The target was a winged helix-turn-helix domain from Prevotella.

Target sequence: MVEKKNVTKTTTKRTATKKACVKKAPVKVDLSSENVGFKAGDVYNALVAENRGLAVSEIAKTANISIEEAYLGIGWLLKEGKINSEDEKLVLA

Starting nanobody binder, numbered sequentially along the chain: QVQLQESGGGLVQAGGSLRLSCAASGSFSKIYRMGWYRQAPGKQRELVAAINYRGIINYANSVKGRFTISRDNAANTVYLQMNSLKPEDTAVYYCNVQVIFRDRSLDEYWGQGTQVTVSS

The two are predicted to dock like this:
């Protein structure tokens, strides 16, 4: 079965449990402290590169990471005081 | 603490080559990014080349095609091969390393700098 671009709704088409497929599952995020550290680095360097406040979606796009991964890095950087939240954007502190 | 050991600078004629190295050691967990910046007299410090944990490399436009950055992960060492050197490459070159510790996300360290002088 090919899987090009399918809408990932939970629907019971003929629920074949064969190869193909798999329904589209969310990307699993590595919750180790090492990976969170790498994602914080990705978030931080995205903000440096753009040199302005960025929304979470802009950070994820600039760093080429998922929204979930961006939130992990953002949370860590906020706790460390390296970024601030202003008007629903993140800025370097 | 993190320590950076830089080497490889000096005086060379235009058209010549130099190779810089920078080895990182200390109590960090992983390296996020390594590279070099340079600063000529009267100018602002500028990026020359860097490589991050994903292997993404960035070069300044002025050095593309002449400089090559590489890294030895086992030695935590980054190298800059500088070919076809020009007088305008004359500057102090600073190693820059971003590291991750277990108890904090990112920290940044700078080397002491090594002089590169290219005579015409």
């Amino acid at each position: 079965m090919v899987e090009k671009k399918n809408v990932t709704k939970t629907t019971t088409k003929r629920t074949a449990t064969k190869k193909a497929c798999v329904k589209k599952a969310p990307v699993k995020v590595d919750l180790s402290s090492e990976n969170v550290g790498f994602k914080a680095g990705d978030v931080y360097n995205a903000l440096v590169a753009e040199n302005r406040g960025l929304a979470v979606s802009e950070i994820a796009k600039t760093a080429n990471i998922s929204i979930e991964e961006a939130y992990l890095g953002i949370g860590w950087l906020l706790k460390e005081g390296k970024i601030n939240s202003e008007d629903e954007k993140l800025v370097l502190a | 603490q993190v320590q950076l050991q830089e080497s490889g600078g000096g005086l060379v004629q235009a058209g010549g080559s130099l190779r810089l190295s920078c080895a990182a050691s200390g109590s960090f967990s992983k390296i996020y990014r390594m590279g070099w910046y340079r600063q000529a007299p009267g100018k602002q410090r500028e990026l020359v080349a860097a490589i991050n944990y994903r292997g993404i490399i960035n070069y300044a436009n002025s050095v593309k095609g002449r400089f090559t950055i590489s890294r030895d992960n086992a030695a935590n060492t980054v190298y800059l091969q500088m070919n076809s050197l020009k007088p305008e490459d004359t500057a102090v070159y600073y190693c820059n390393v971003q590291v991750i510790f277990r108890d904090r996300s990112l920290d940044e360290y700078w080397g002491q700098g090594t002089q590169v002088t290219v005579s015409s």

All structures and changes in binding were computed, and none was measured.

## Mutant 1

Asn58→Glu altered a binder CDR2 residue that had no steady contact with the target. Predicted binding was on par with that of the starting design, which remained the incumbent. Glu58 found no partner either, probably explaining the indifference, although binder Arg54 now lay near the like-charged target Lys39.

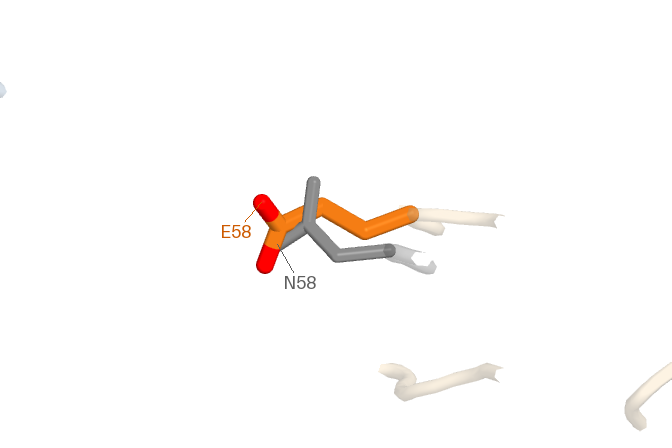
Asn58→Glu, with no target residue near enough to draw; close-ups show old side chains gray, new ones orange and target residues blue. Only one of the repeated predictions is pictured each time, with dashes for its possible hydrogen bonds; a bond that most other predictions lack is treated as absent in the text.

## Mutant 2

Tyr32→Asn (CDR1) and Tyr53→Asp (CDR2) were combined. Both tyrosines had packed against and hydrogen-bonded to target Asp42; Tyr32 also touched target Gly41, while Tyr53 contacted target Phe38 and bonded to Lys39. Predicted affinity sank far below the incumbent's. No reliable pose emerged. Removing two rings while placing a carboxylate near target Asp42 may have been responsible.

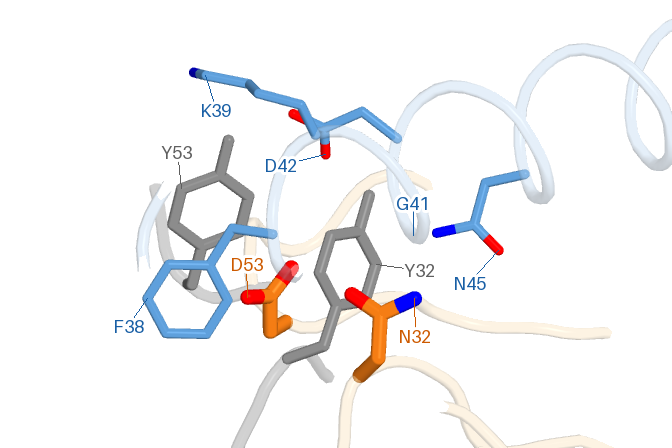
Tyr32→Asn and Tyr53→Asp, with target Phe38, Lys39, Gly41 and Asp42.

## Mutant 3

Lys30→Ser shortened a CDR1 side chain that had rested against target Glu34 and Phe38. The swap boosted predicted binding, and this mutant became the incumbent. Ser30 touched only Phe38. Elsewhere, binder Arg104 met target Glu80 and the binder Ser105 backbone bonded to target Lys82, while binder Gln98 lost its bond to target Asn45. The smaller residue may have let the loops settle differently.

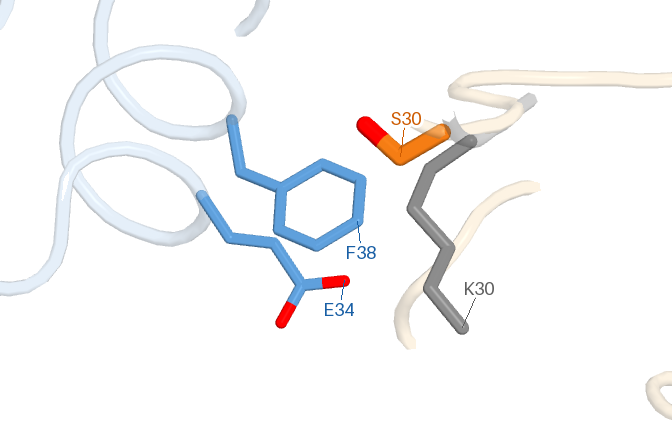
Lys30→Ser, with target Glu34 and Phe38.

## Mutant 4

Phe101→Gly and Arg102→Asp replaced two CDR3 residues that had only grazed target Trp76. Computed affinity moved sharply upward, and both swaps were carried forward. Neither new residue made a steady contact. However, binder Tyr32 gained hydrogen bonds to the backbone of target Gly41 and Asp42, and binder Gln98 regained target Asn45, while binder Arg104 and Ser105 lost contacts with target Glu80. The benefit was probably indirect, perhaps because glycine and aspartate suit tight turns.

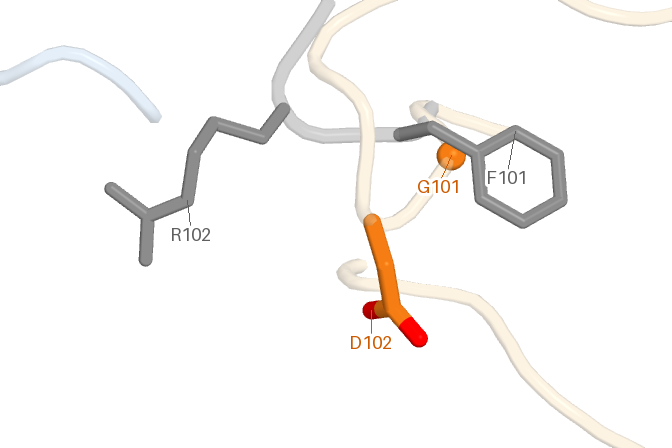
Phe101→Gly and Arg102→Asp, with no target residue near enough to draw.

## Mutant 5

Ser105→Thr and Leu106→Phe were paired in CDR3. Ser105 had brushed target Trp76 and Glu80; Leu106 had packed on target Gly41 and Tyr44, its backbone bonding to target Glu80 and Lys82. In silico, affinity improved, making this mutant the incumbent. Thr105 packed against Glu80, and Phe106 kept the leucine's contacts. The added methyl, a ring fitting the space left by the target's glycine, or both may have helped.

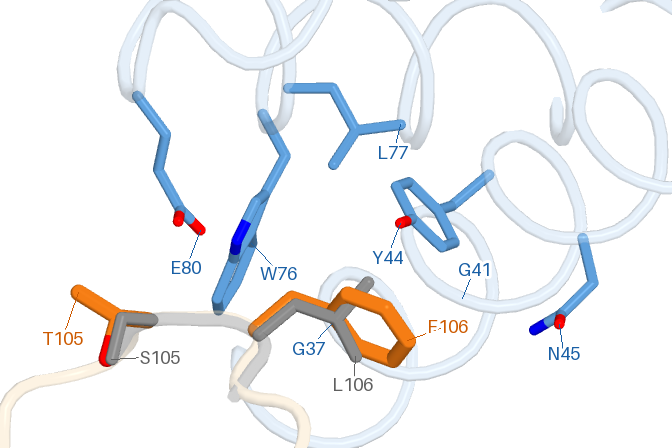
Ser105→Thr and Leu106→Phe, with target Gly41, Tyr44, Trp76 and Glu80.

## Mutant 6

Ile100→Asp changed a CDR3 residue that had packed against target Gly37, Phe38 and Trp76. The complex was predicted to form far less readily than the incumbent's. The mutant could not be placed with confidence. This nonpolar patch probably offered a carboxylate nothing to repay the loss of its surrounding water.

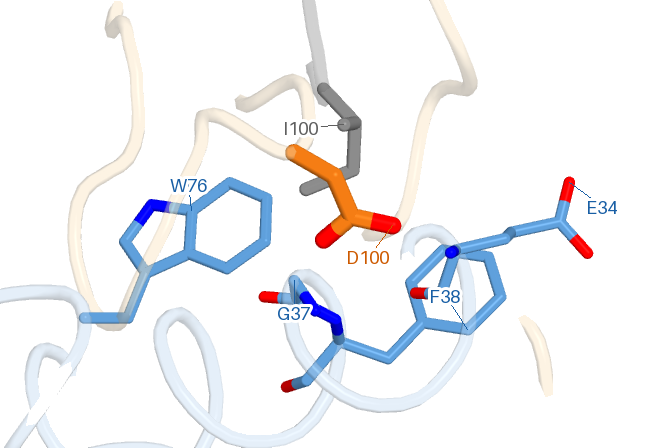
Ile100→Asp laid onto the incumbent's pose, with target Gly37, Phe38 and Trp76.

## Mutant 7

Arg33→Thr (CDR1) accompanied Phe106→Trp. Arg33 had scarcely reached target Asn45, whereas Phe106 had lain on target Gly41 and Tyr44. Predicted binding was much weaker than the incumbent's. Thr33 had no steady partner, but Trp106 kept the old contacts and added packing on target Lys82. Binder Ser30 also bonded to target Glu34, and binder Asp107 formed a salt bridge with Lys82. These contacts did not explain the decline.

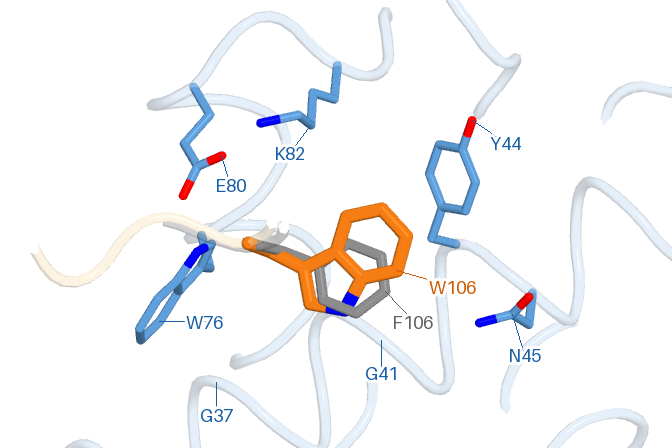
Phe106→Trp, with target Gly41, Tyr44, Trp76 and Lys82.

## Mutant 8

Tyr53→Arg was combined with Thr105→Tyr. Tyr53 had contacted target Phe38 and hydrogen-bonded to target Lys39 and Asp42, while Thr105 had leaned on target Glu80. Modelled affinity fell well below the incumbent's. Tyr105 still touched Glu80. Arg53 kept Phe38 and formed a salt bridge with target Glu34 but gave up both hydrogen bonds, and binder Ser30 and Tyr32 also lost contacts. The new ion pair apparently could not compensate.

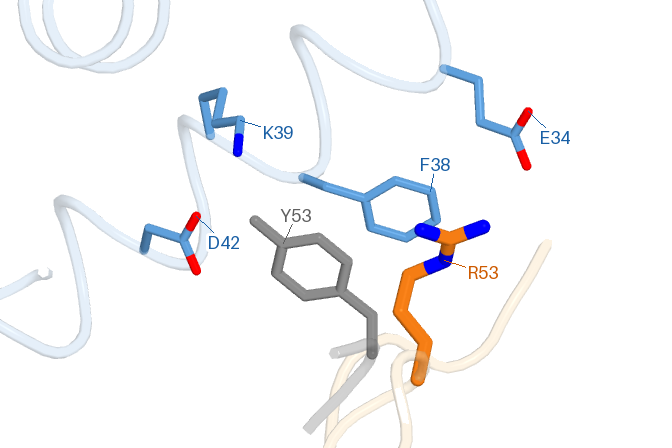
Tyr53→Arg, with target Glu34, Phe38, Lys39 and Asp42.

## Mutant 9

Gln98→Glu and Ile100→Trp both lay in CDR3. Gln98 had hydrogen-bonded to target Asn45, and Ile100 had occupied the patch formed by target Gly37, Phe38 and Trp76. The swaps greatly reduced predicted binding. No dependable pose was obtained. The indole may have been too bulky, or the new charge poorly accommodated.

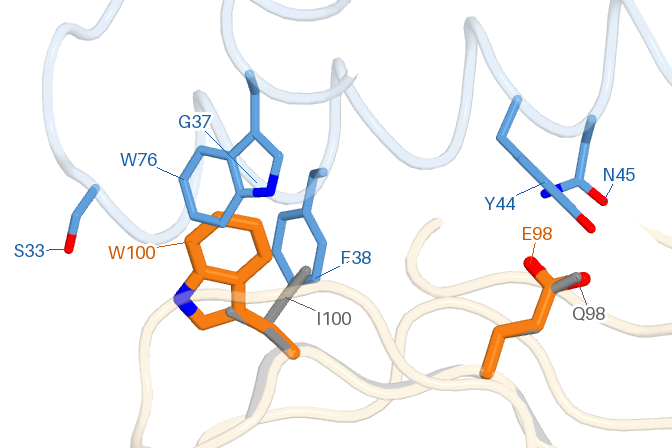
Gln98→Glu and Ile100→Trp laid onto the incumbent's pose, with target Gly37, Phe38, Asn45 and Trp76.

## Mutant 10

Ile31→Thr and Tyr32→Asp altered neighboring CDR1 residues. Ile31 had grazed target Phe38; Tyr32 had covered target Phe38, Gly41 and Asp42, hydrogen-bonding to the last two. Computed affinity moved downward from the incumbent's. Thr31 remained peripheral, and Asp32 retained only Phe38. An acid near target Asp42 may have been unfavorable, although the two swaps were not separated.

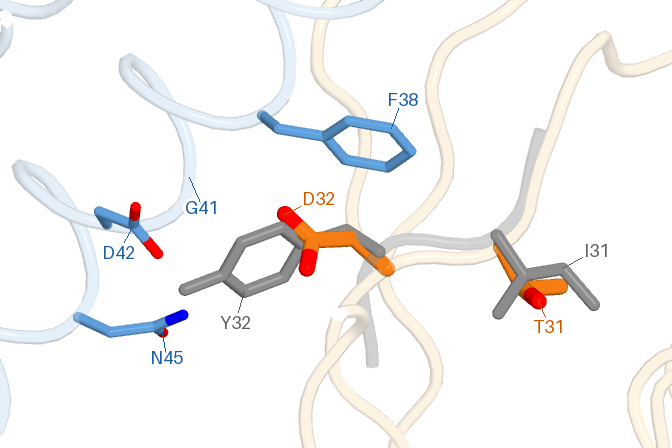
Ile31→Thr and Tyr32→Asp, with target Phe38, Gly41 and Asp42.

## Mutant 11

Ile100→Met put an unbranched side chain where isoleucine had met target Gly37, Phe38 and Trp76. In silico, affinity declined relative to the incumbent. Met100 touched the same residues, and binder Glu108 gained a bond to target Tyr44, so lost contacts were not the evident cause. The compact, stiffer isoleucine may simply have fitted better.

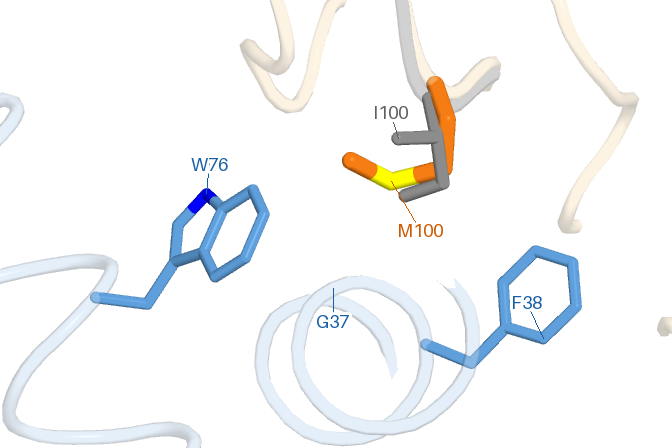
Ile100→Met, with target Gly37, Phe38 and Trp76.

## Mutant 12

Ser30→Arg and Arg33→Tyr were made together in CDR1. Ser30 had rested on target Phe38, and Arg33 had brushed target Asn45. The complex was expected to form much less readily than the incumbent's. Arg30 kept Phe38 and added a salt bridge with target Glu34, while Tyr33 stayed marginal. A long residue at position 30 may have been a liability, as lysine had been, but this mutant also shared the loss of Arg33 with mutant 7.

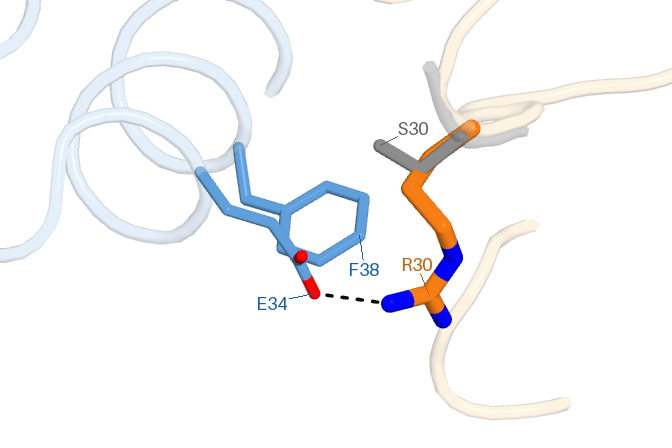
Ser30→Arg, with target Glu34 and Phe38.

## Mutant 13

Arg104→Ile was paired with the reversion Phe106→Leu. In CDR3, Arg104 had packed against target Ser33 and Trp76, and Phe106 against target Gly41 and Tyr44. Predicted binding was weaker than the incumbent's. Both replacements kept their predecessors' partners, leaving the cause unclear. A preference for phenylalanine at position 106 would agree with mutant 5, but neither comparison isolated it.

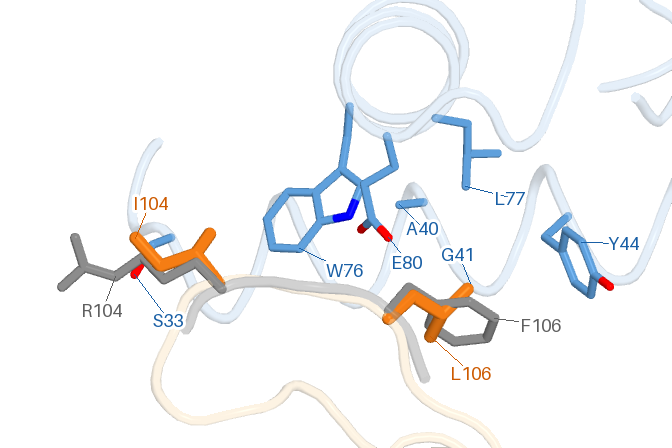
Arg104→Ile and Phe106→Leu, with target Ser33, Gly41, Tyr44 and Trp76.

## Mutant 14

Arg54→Tyr (CDR2) was joined by Gln98→Leu. Arg54 had formed a salt bridge with target Asp42 and bonded to the backbone of target Asn64; Gln98 had bonded to target Asn45. Predicted affinity dropped far below the incumbent's. Leu98 packed on target Tyr44 instead. Tyr54 hydrogen-bonded to target Lys39 and Asp42, while binder Tyr53 lost those same bonds. One tyrosine thus seemed merely to displace another, at the price of the original polar contacts.

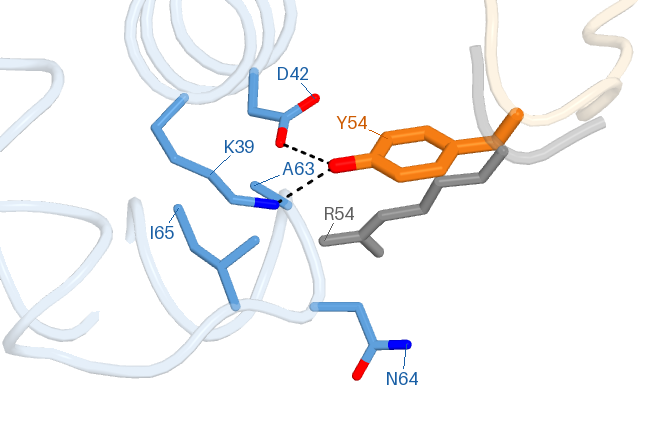
Arg54→Tyr, with target Lys39, Asp42 and Asn64.

## Mutant 15

Tyr53→Arg was tested alone, removing the ring that had packed on target Phe38 and Asp42 and the hydroxyl that had bonded to target Lys39 and Asp42. The swap reduced predicted binding. Arg53 retained only Phe38, and binder Tyr32, Arg54 and Ile100 each lost a contact. Tyrosine, whose hydroxyl both donates and accepts hydrogen bonds, probably suited the oppositely charged target pair better.

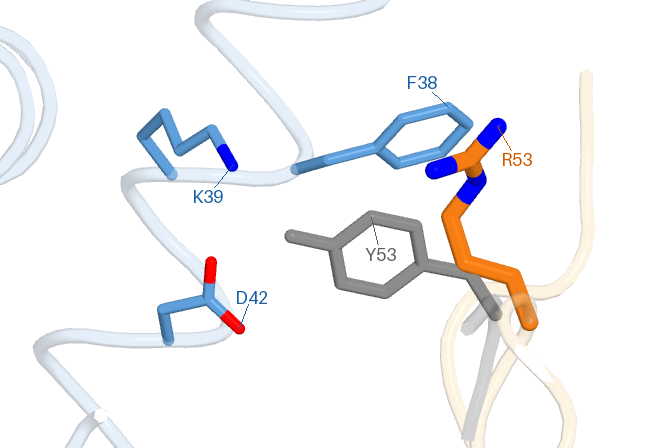
Tyr53→Arg, with target Phe38, Lys39 and Asp42.

## Mutant 16

Tyr53→Val was combined with Phe106→Trp. Tyr53 had linked target Phe38, Lys39 and Asp42, and Phe106 had covered target Gly41 and Tyr44. Modelled affinity moved downward from the incumbent's. Val53 touched only Phe38, whereas Trp106 spread onto target Ala40, Trp76 and Leu77. The broader packing apparently did not offset the missing tyrosine bonds, and may itself have crowded the site, since binder Arg104 left Trp76.

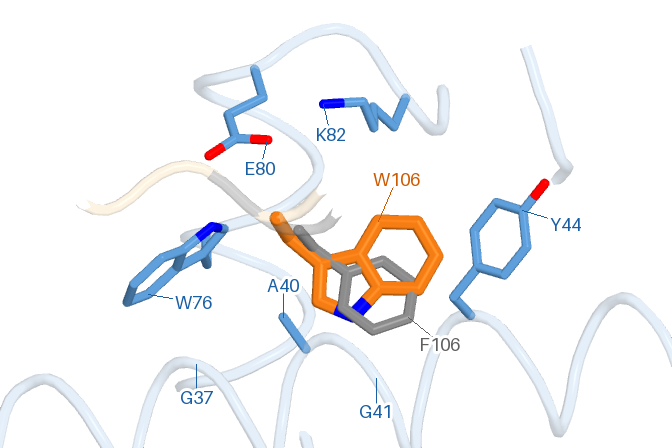
Phe106→Trp, with target Ala40, Gly41, Tyr44 and Trp76.

## Mutant 17

Ser30→Asp and Tyr32→Val changed two CDR1 residues that had touched target Phe38, with Tyr32 also bonding to target Gly41 and Asp42. In silico, affinity declined steeply relative to the incumbent. Val32 kept only Phe38, and Asp30 sat near the like-charged target Glu34. The pose shifted, pulling binder Ile100 and Arg104 off target Trp76 and breaking the backbone bond from binder Phe106 to target Lys82. Charge repulsion plausibly contributed.

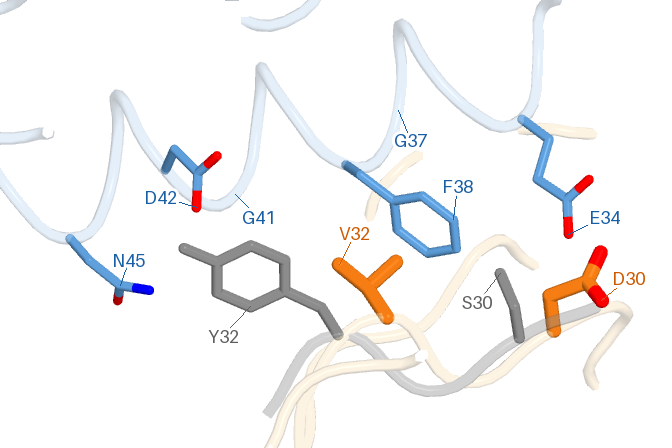
Ser30→Asp and Tyr32→Val, with target Glu34, Phe38, Gly41 and Asp42.

## Mutant 18

Tyr32→Thr alone removed the ring that had spanned target Phe38, Gly41 and Asp42, along with its hydrogen bonds. The complex was predicted to form about as readily as the incumbent's, and the swap was not retained. Thr32 touched only Phe38, but binder Arg33 engaged target Asn45 and binder Glu108 bonded to target Tyr44, perhaps compensating. Loss of Tyr32 was therefore unlikely, by itself, to explain mutants 2, 10 and 17.

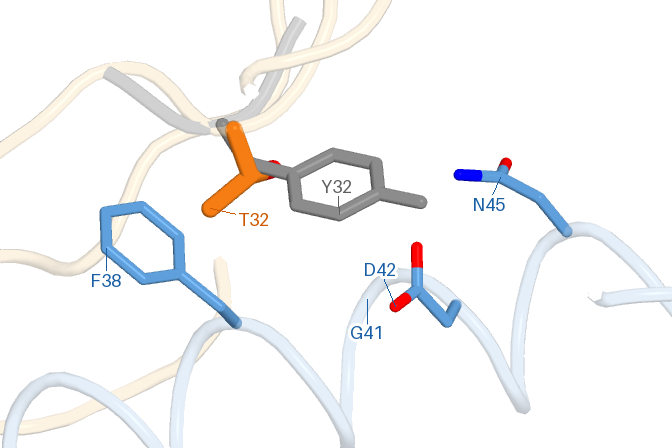
Tyr32→Thr, with target Phe38, Gly41, Asp42 and Asn45.

## Mutant 19

Ile31→Val trimmed one carbon from a CDR1 residue that had only skimmed target Phe38. Predicted binding was level with the incumbent's, which stayed in place. Val31 was equally peripheral, so the missing carbon had probably contributed little.

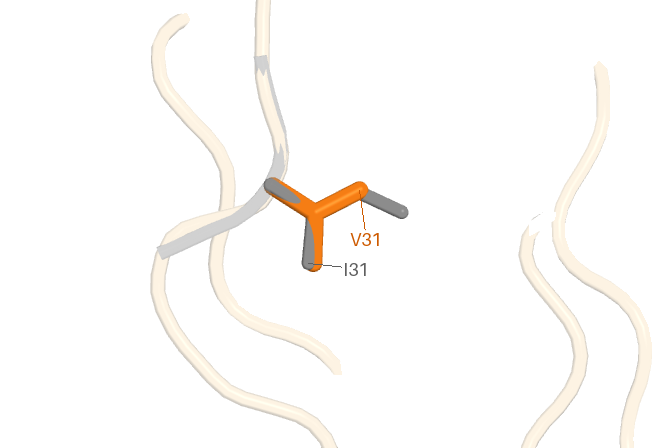
Ile31→Val, with no target residue near enough to draw.

## Final design and target preferences

The best design was mutant 5, carrying Lys30→Ser, Phe101→Gly, Arg102→Asp, Ser105→Thr and Leu106→Phe. It had a confidently modelled interface and was predicted to bind far better than the starting nanobody.

Final sequence: QVQLQESGGGLVQAGGSLRLSCAASGSFSSIYRMGWYRQAPGKQRELVAAINYRGIINYANSVKGRFTISRDNAANTVYLQMNSLKPEDTAVYYCNVQVIGDDRTFDEYWGQGTQVTVSS

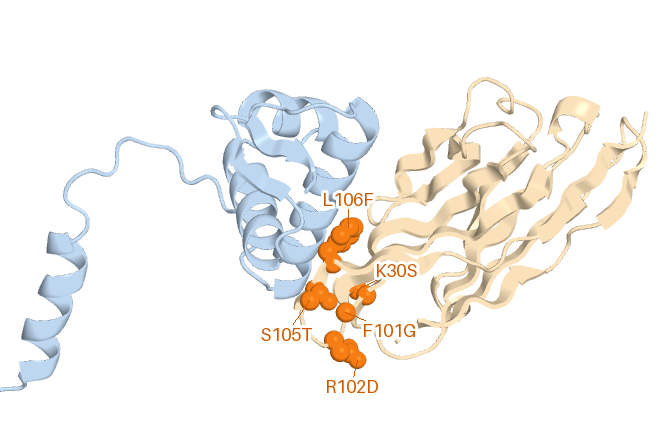
The final complex, with the target pale blue, the binder pale orange and side chains differing from the start as orange spheres.

The predictions favored a compact, branched hydrophobe at binder position 100, against target Gly37, Phe38 and Trp76, and a small neutral residue at binder position 30. Around target Lys39 and Asp42, they favored binder Tyr53 for packing and hydrogen bonding, with Arg54 supplying a salt bridge. Binder position 32 accepted tyrosine or threonine despite their different contacts.

With support only from paired swaps, the predictions also favored binder Gln98 facing target Asn45, Arg104 on target Trp76, Thr105 on target Glu80, and Phe106 over target Gly41 and Tyr44, with its backbone bonded to target Glu80 and Lys82. The same caveat applied to keeping binder Arg33 and to the Gly101–Asp102 pair, which gave the largest predicted gain without steadily touching the target.

Methionine or aspartate at binder position 100 and arginine at 53 were disfavored individually. Acids at binder positions 30, 32, 53 or 98 and tryptophan at 100 or 106 appeared only in double mutants with weaker predicted binding. New salt bridges to target Glu34 or broader packing never sufficed to rescue a mutant.